# Mutating a minibinder against a Brevibacterium cupin

The starting design was a 65-residue helical minibinder that lay across the strands and adjoining loops of a cupin from Brevibacterium.

Target sequence: MSFSIIDVGSELLERAADEPTKLATKRIPSDNAAIVRILIAMRTGAQLSDHPNPGEAVITIHRGAATLTGESGEAIALDSGETADIPQETHRLDADRDTIAVLTLIHRSRLQS

Starting binder: MREIFKKYFPKYSDGSIDDAIDILFSLVGRRVSDEIVERFLKEFVKKYPNELLNAVFYLYKEVSS

Predicted complex (target, then binder):
């Protein structure tokens, strides 16, 4: 029933080295359809480029360090163990080190289905 | 669906493609038709080649309005 973020994330970091964007992702299984968690593994220097906010979301850094930058230019540097709300604007994520992160999204509409 | 994603993201492994599709269906909460996805991906990769995860986020916003 449990999922090892660090073990699976470490495997994803190895895969990320061979990916075109130096990042790799996997959905963390959940029985709750209202919760989507995405494990993101990024090699140092990788960028998840500007994209729209996918909804109500938070990001947590489990290993490494990454910087979350909104289109306003405000940046939040996150070290291992730190978490932040994803901005409600277009944003990007930059890996300052080899990083294992989890993006957690909540679908409020699915809380009543 | 795998073959459509592989067509537009040929540098990605089958595992990476499968993981991206799993994320897409989880975000949308249902399967998305092959026709809708291919129409979107054809235009998306002209501007943003190789951005597999971002394709998923943009596609999710496209089909979930």
């Amino acid at each position: 029933m449990s999922f090892s973020i660090i073990d699976v994330g470490s495997e994803l970091l190895e895969r990320a080295a061979d990916e075109p964007t130096k990042l790799a992702t996997k959905r963390i299984p959940s029985d709750n359809a209202a919760i989507v968690r995405i494990l993101i593994a990024m090699r140092t220097g990788a960028q998840l480029s500007d994209h729209p906010n996918p909804g109500e979301a938070v990001i947590t850094i489990h290993r490494g360090a990454a910087t979350l930058t909104g289109e306003s230019g405000e940046a939040i540097a996150l070290d291992s163990g730190e978490t932040a709300d994803i901005p409600q604007e277009t944003h990007r994520l930059d890996a300052d080190r080899d990083t294992i992160a989890v993006l957690t999204l909540i679908h409020r509409s699915r809380l009543q289905s | 669906m795998r073959e459509i994603f592989k067509k537009y993201f040929p540098k990605y492994s089958d595992g990476s493609i499968d993981d991206a599709i799993d994320i897409l269906f989880s975000l949308v909460g249902r399967r998305v038709s092959d026709e809708i996805v291919e129409r979107f991906l054809k235009e998306f990769v002209k501007k943003y080649p190789n951005e597999l995860l971002n394709a998923v986020f943009y596609l999710y916003k496209e089909v979930s309005s």

All structures here, and every gain, loss or lack of change in binding, were computed rather than measured.

Binder helix 2 set Ile23 and Leu27 against a hydrophobic patch formed by target Val36, Ile38 and Leu105, while its Asp19 and Asp22 paired with target Arg15, Lys26 and Arg27. Helix 4 placed Phe57 against target Ile38 and Leu103, and ran Asn54 and Tyr58 along the target loop from Ser49 to Pro52. To one side, binder Tyr12 rested on target Glu19 and Pro20.

A script chose the mutations. Each candidate was made from, and compared with, the best design so far, called the baseline.

## Gly15Lys, Leu53Asn and Ser64Asn

Gly15Lys, Leu53Asn and Ser64Asn together improved predicted binding. Binder Leu53 had touched target Thr25 and Leu48; asparagine instead lay against target Leu23 and Thr25 and hydrogen-bonded to the threonine, suggesting that a small amide suited this partly polar spot. Binder Lys15 leaned on target Arg15 despite their like charges, and Asn64 found no steady partner. None of the three could be credited alone, and all entered the baseline.

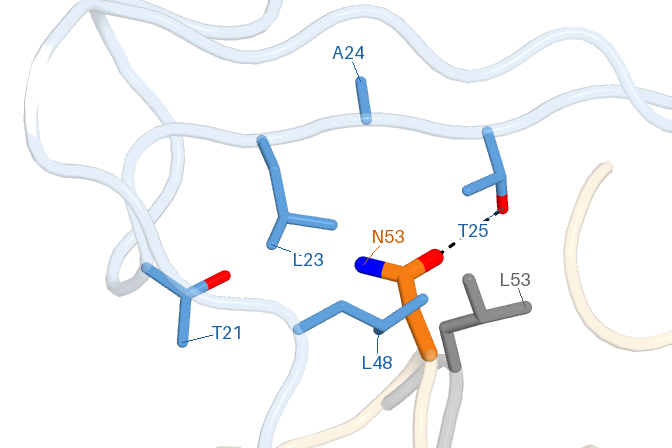
Leu53Asn near target Leu23, Thr25 and Leu48, with the old side chain gray, the new one orange and target residues blue. Throughout, dashed lines are the polar contacts of just the one model drawn; the text counts only contacts that most of the models share.

## Asp19Met, Asn50Thr and Asn54Thr

With Asp19Met, Asn50Thr and Asn54Thr, predicted binding was reduced. Methionine still touched target Arg15 and Lys26 but could not replace the aspartate's salt bridge to Arg15. Binder Thr54 kept a hydrogen bond to the backbone of target Ser49 and lost those to Asp50 and His51. Either polar loss may have mattered, while binder position 50 stayed marginal. The baseline was kept.

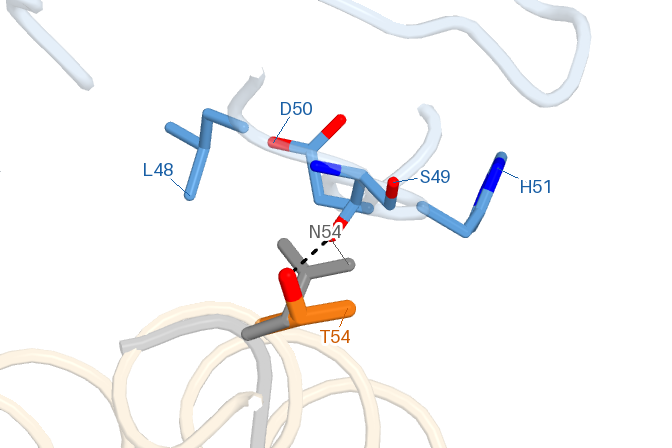
Asn54Thr beside target Ser49, Asp50 and His51.

## Leu27Phe, Asn53Leu and Phe57Val

Combining Leu27Phe, Asn53Leu and Phe57Val reduced predicted binding. Binder Phe57 had reached target Ile38, His51 and Leu103, whereas valine met only Pro52, probably leaving the hydrophobic center underfilled. Binder Phe27 covered the same patch as leucine but lost a backbone hydrogen bond to target Arg110, and Leu53 gave up the bond to target Thr25.

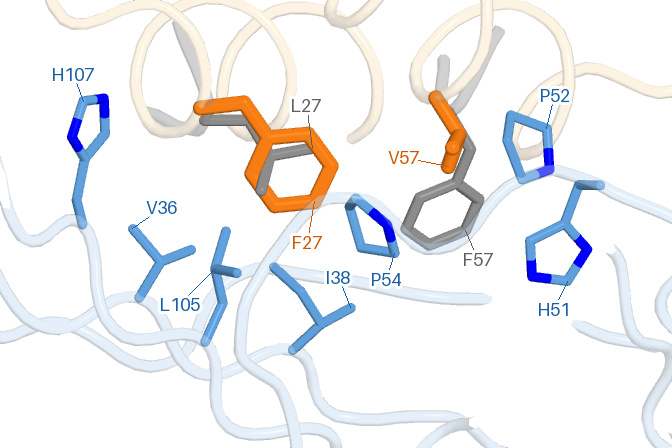
Leu27Phe and Phe57Val among target Val36, Ile38, His51, Pro52 and Leu105.

## Ser33Pro, Asn54Ala and Tyr58Trp

Ser33Pro, Asn54Ala and Tyr58Trp left predicted binding essentially unchanged. Alanine shed the asparagine's hydrogen bonds to the target loop. Tryptophan preserved the tyrosine's contacts, including its bond to the backbone of target Asp50, and extended to target Thr90. The larger ring may have offset the loss, or both changes may have mattered little. Binder position 33 stayed off the interface, and nothing was carried forward.

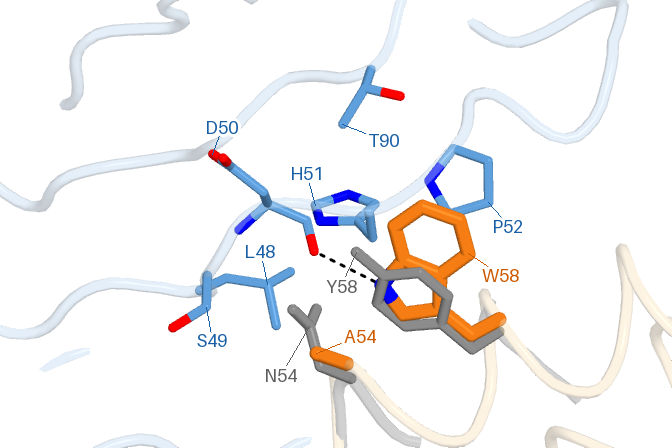
Tyr58Trp and Asn54Ala with target Leu48 through Pro52 and Thr90.

## Asn54Ala and Tyr58Trp

When Asn54Ala and Tyr58Trp were made without the proline, predicted binding was again about level with the baseline, which stayed in place. Alanine only grazed the target loop, and tryptophan again reached target Thr90, although binder Leu27 slipped off target Leu105. Comparing the two candidates suggested that Ser33Pro had made little difference.

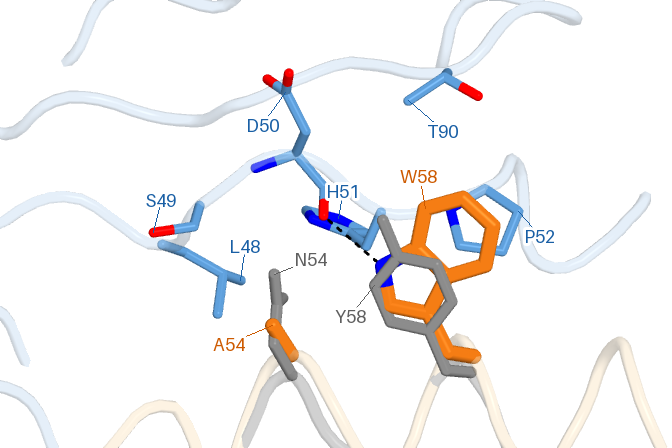
Tyr58Trp and Asn54Ala near target Ser49, Asp50, His51, Pro52 and Thr90.

## Lys15Asn, Asp22Glu and Asn54Val

The candidate carrying Lys15Asn, Asp22Glu and Asn54Val showed no appreciable change in predicted binding and was not retained. Binder Asn15 largely withdrew from target Arg15, removing both a contact and a possible repulsion. Glutamate maintained the salt bridge to target Arg27. Valine traded hydrogen bonds for packing against target Leu48 and Ser49, another hint that the bonds of binder Asn54 were dispensable in some settings.

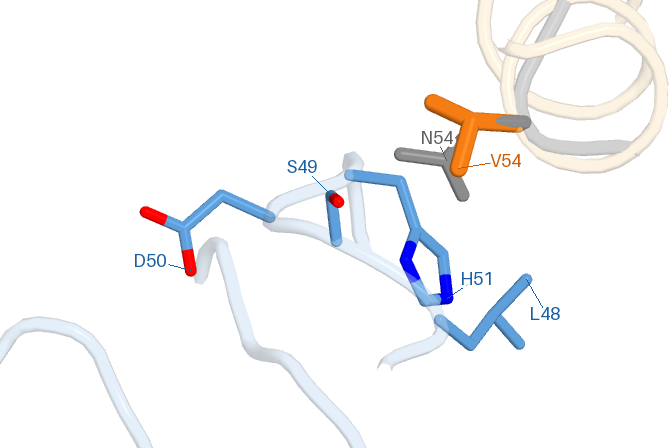
Asn54Val alongside target Leu48 through His51.

## Lys15Tyr, Val28Glu and Asn50Phe

After Lys15Tyr, Val28Glu and Asn50Phe, predicted binding fell. Tyrosine scarcely met target Arg15. Glutamate formed no salt bridge with nearby target Arg110, and the backbone hydrogen bond that binder Val28 had made to it disappeared. Phenylalanine gained contact with target Pro20, but any benefit was apparently outweighed.

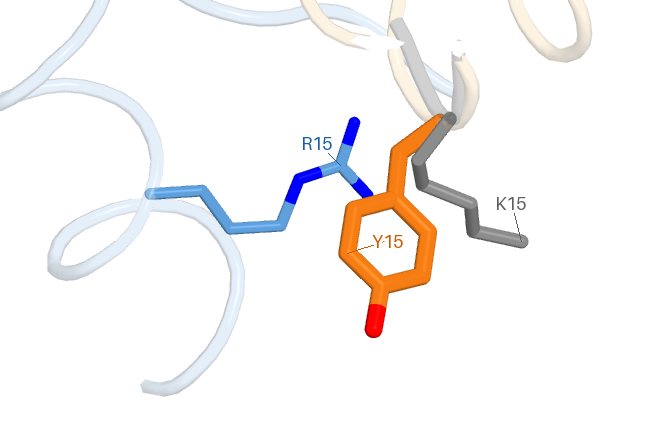
Lys15Tyr next to target Arg15.

## Ser26Asp, Asn53Leu and Asn54Val

Ser26Asp, Asn53Leu and Asn54Val reduced predicted binding. Aspartate added a salt bridge to target Arg27, but replacing both asparagines removed their hydrogen bonds to target Thr25 and the Ser49 loop. Binder Tyr58 and Tyr60 also lost their bonds to target Asp50 and His107, respectively. This broad loss of polar contacts along helix 4 plausibly cost more than the new charge pair supplied.

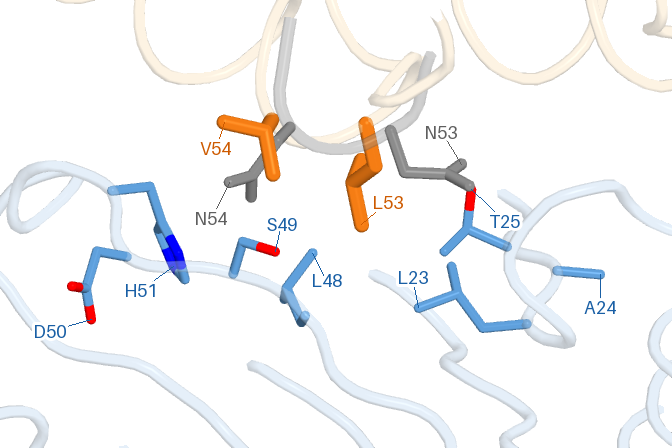
Asn54Val and Asn53Leu near target Leu23, Thr25 and Leu48 through His51.

## Tyr12Arg, Ser16Arg and Asp22Tyr

With Tyr12Arg, Ser16Arg and Asp22Tyr, predicted binding was greatly reduced. The candidate could not be placed reliably on the target, so its new contacts were unknown. The original residues had engaged target Glu19, Pro20 and Arg27. Adding two arginines and removing an acid may have been a poor match for a target surface already bearing Arg15, Lys26 and Arg27.

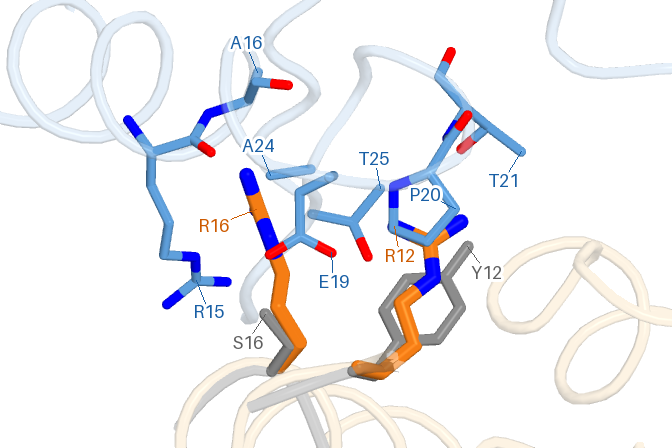
Tyr12Arg and Ser16Arg, laid onto the baseline's pose, near target Arg15, Glu19, Pro20 and Thr21.

## Tyr12Gly and Ser26Asp

Pairing Tyr12Gly with Ser26Asp reduced predicted binding. Glycine removed the ring that had covered target Glu19 and Pro20, although binder Lys11 and Ser13 picked up contacts there. Aspartate again paired with target Arg27. The missing ring offered a reasonable explanation, but both candidates containing Ser26Asp had fared worse, so a cost from that mutation could not be excluded.

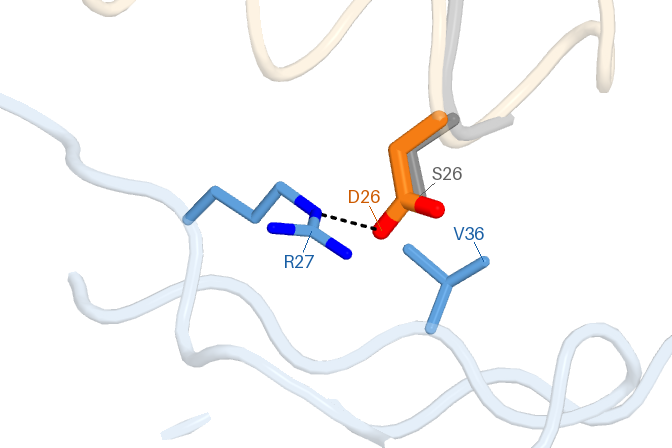
Ser26Asp beside target Arg27 and Val36.

## Asp22Gly, Ser26Ala and Leu27Phe

Asp22Gly, Ser26Ala and Leu27Phe lowered predicted binding. Glycine abolished the salt bridge to target Arg27 and may also have loosened helix 2. Alanine settled against target Arg27 and Val36, while phenylalanine kept the leucine's partners. Binder Phe57 lost touch with target Ile38, so the extra bulk nearby brought no evident gain in packing.

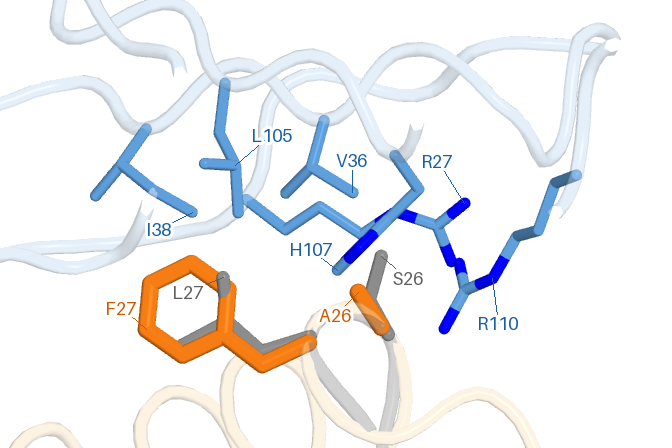
Leu27Phe and Ser26Ala with target Arg27, Val36, Ile38, Leu105 and Arg110.

## Tyr58Trp and Tyr60Asp

With Tyr58Trp and Tyr60Asp, predicted binding improved. Tryptophan kept the contacts along target Asp50 to Pro52. Aspartate retained a hydrogen bond to target His107 but no longer covered target Pro54, which binder Leu27 and Phe57 now touched. Binder Asn64 gained its own bond to target His107, while a few contacts elsewhere lapsed, including Val28's bond to target Arg110.

A short carboxylate may have suited the histidine while letting hydrophobic neighbors close around the proline. The neutral results for Tyr58Trp pointed toward Tyr60Asp, but those candidates had also carried Asn54Ala, so the credit remained uncertain. Both mutations joined the baseline.

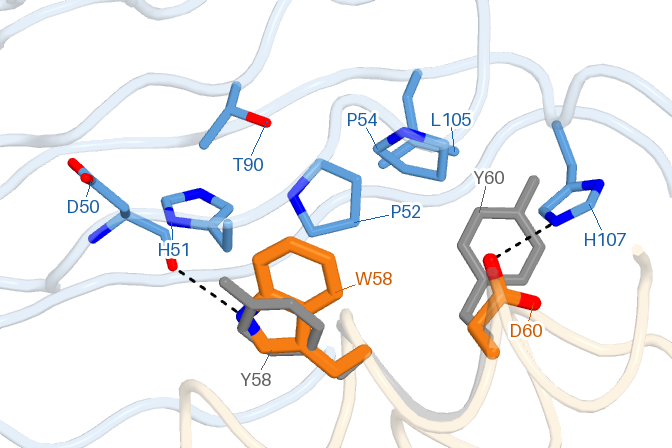
Tyr58Trp and Tyr60Asp near target Asp50, His51, Pro52, Pro54 and His107.

## Ile23Phe, Asn53Leu and Phe57Asn

Ile23Phe, Asn53Leu and Phe57Asn sharply reduced predicted binding, leaving no trustworthy model of the complex. In the baseline, binder Ile23 had fitted against target Thr25 through Arg27 and shared target Ile38 with Phe57. A bulky ring at the first position and a polar amide at the second could have disrupted that center, and leucine could not supply the side-chain hydrogen bond to target Thr25.

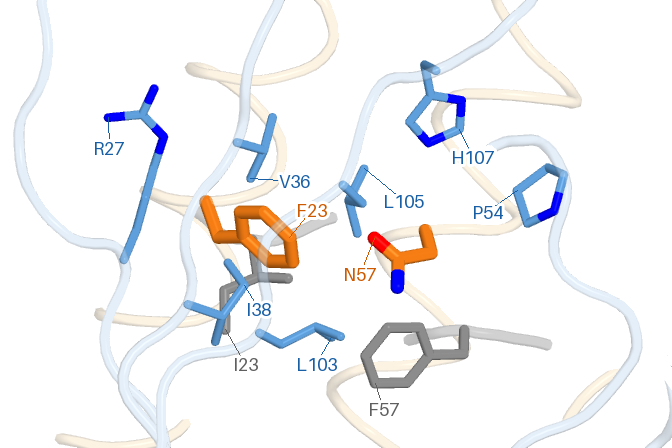
Ile23Phe and Phe57Asn with target Arg27, Ile38, Pro54 and Leu103.

## Asn53Met, Asn54Val and Trp58Tyr

For Asn53Met, Asn54Val and Trp58Tyr, the result was reduced predicted binding. All three new residues still touched the target, but the hydrogen bonds to target Thr25, Ser49 and Asp50 were gone. Binder Asp60 also disengaged from target His107. As in the earlier replacement of both asparagines, packing alone seemed insufficient when helix 4 lost several polar anchors at once.

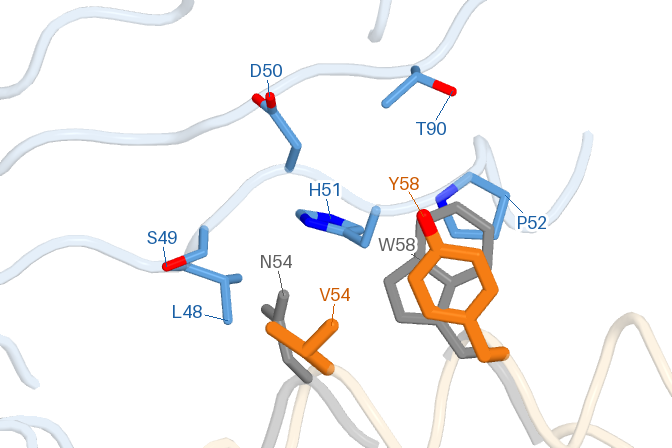
Trp58Tyr and Asn54Val along target Leu48 through Pro52.

## Tyr12Arg, Asn50Val and Trp58His

Tyr12Arg, Asn50Val and Trp58His produced a large reduction in predicted binding. Arginine formed a salt bridge with target Glu19 but lost the tyrosine's hydrogen bond to Thr21, and valine drew away from target Pro20. Histidine kept the bond to target Asp50 without covering His51. Binder Leu27 and Phe57 both left target Pro54. These scattered losses may have added up, though none clearly explained so large a drop.

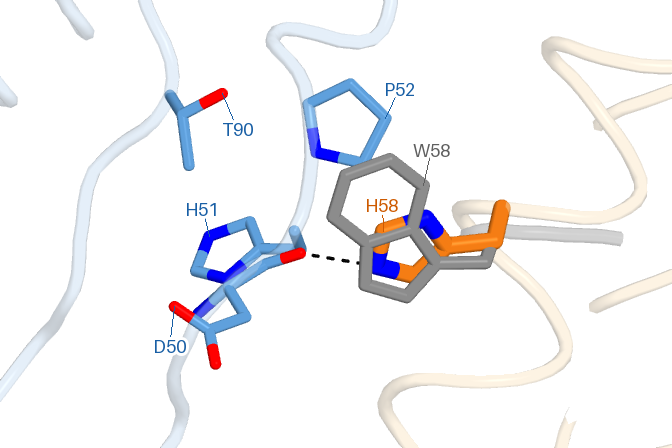
Trp58His beside target Asp50, His51, Pro52 and Thr90.

## Asp19Lys, Asn54Phe and Lys61Arg

Following Asp19Lys, Asn54Phe and Lys61Arg, predicted binding dropped steeply, and the binder's position became too uncertain to assign contacts. Binder Asp19 had paired with target Arg15 beside Lys26, so reversing its charge probably introduced repulsion. Phenylalanine might also have crowded the target's Ser49 loop. Lys61Arg, at a position that had touched target Pro52, was chemically milder, but its effect could not be separated.

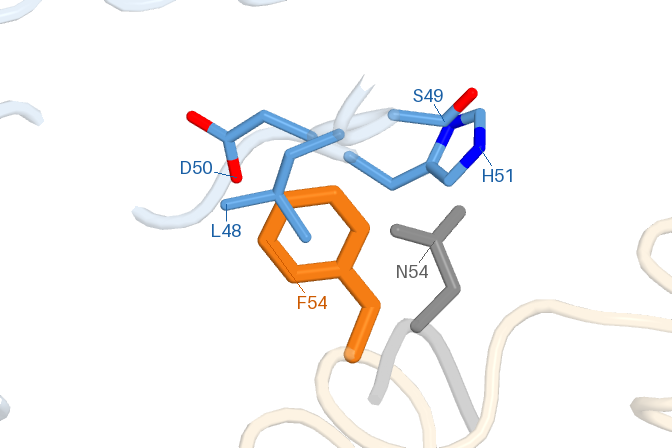
Asn54Phe with target Leu48, Ser49, Asp50 and His51.

## Ser16Ala, Phe57Met and Asp60Asn

Together, Ser16Ala, Phe57Met and Asp60Asn greatly reduced predicted binding. Alanine removed the hydrogen bond to target Glu19. Methionine still met target His51 and Pro54 but missed Ile38 and Leu103, suggesting that a flexible chain could not stand in for the ring. Neither binder Asn60 nor Asn64 held a bond to target His107. Three parts of the interface had thinned at once, and the baseline stood.

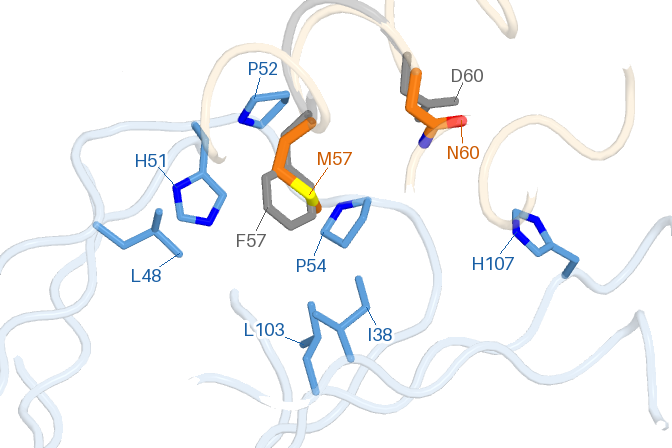
Phe57Met and Asp60Asn among target Ile38, His51, Pro54, Leu103 and His107.

## The resulting design and the target's preferences

The best design carried Gly15Lys, Leu53Asn, Tyr58Trp, Tyr60Asp and Ser64Asn. Its predicted binding was greatly improved over the start, and its interface was modelled with confidence.

Final binder: MREIFKKYFPKYSDKSIDDAIDILFSLVGRRVSDEIVERFLKEFVKKYPNELNNAVFWLDKEVNS

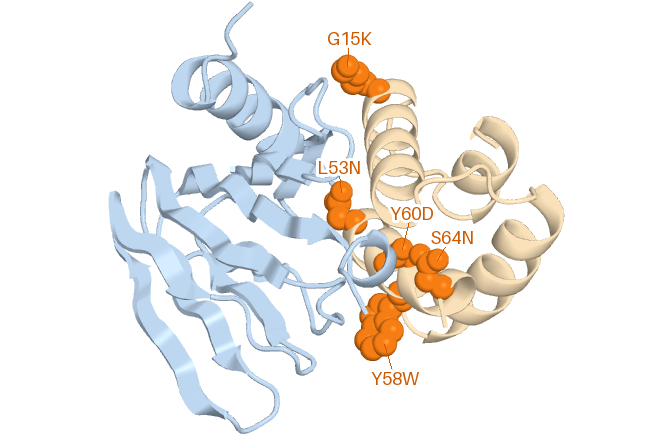
The whole final complex, with the target pale blue, the binder pale orange and side chains that differ from the start as orange spheres.

Because mutations came in groups, the preferences at single positions remained inferences. The predictions favored a hydrophobic center of aliphatic Ile23 and Leu27 and aromatic Phe57, covering target Ile38, Pro54, Leu103 and Leu105. Around it they favored acids at binder positions 19 and 22 for target Arg15 and Arg27, Asn53 for target Thr25, and Asp60 with Asn64 for target His107. At the edges, binder Tyr12 and Ser16 suited the target's Glu19 loop, and a large aromatic hydrogen-bond donor at binder position 58 suited its Asp50 loop.

Binder positions 15, 33 and 54 tolerated some variation. The predictions disfavored combinations that replaced Phe57, enlarged Ile23 or Leu27, made position 53 hydrophobic, removed the acids, or put positive charge at binder positions 12, 16 or 19.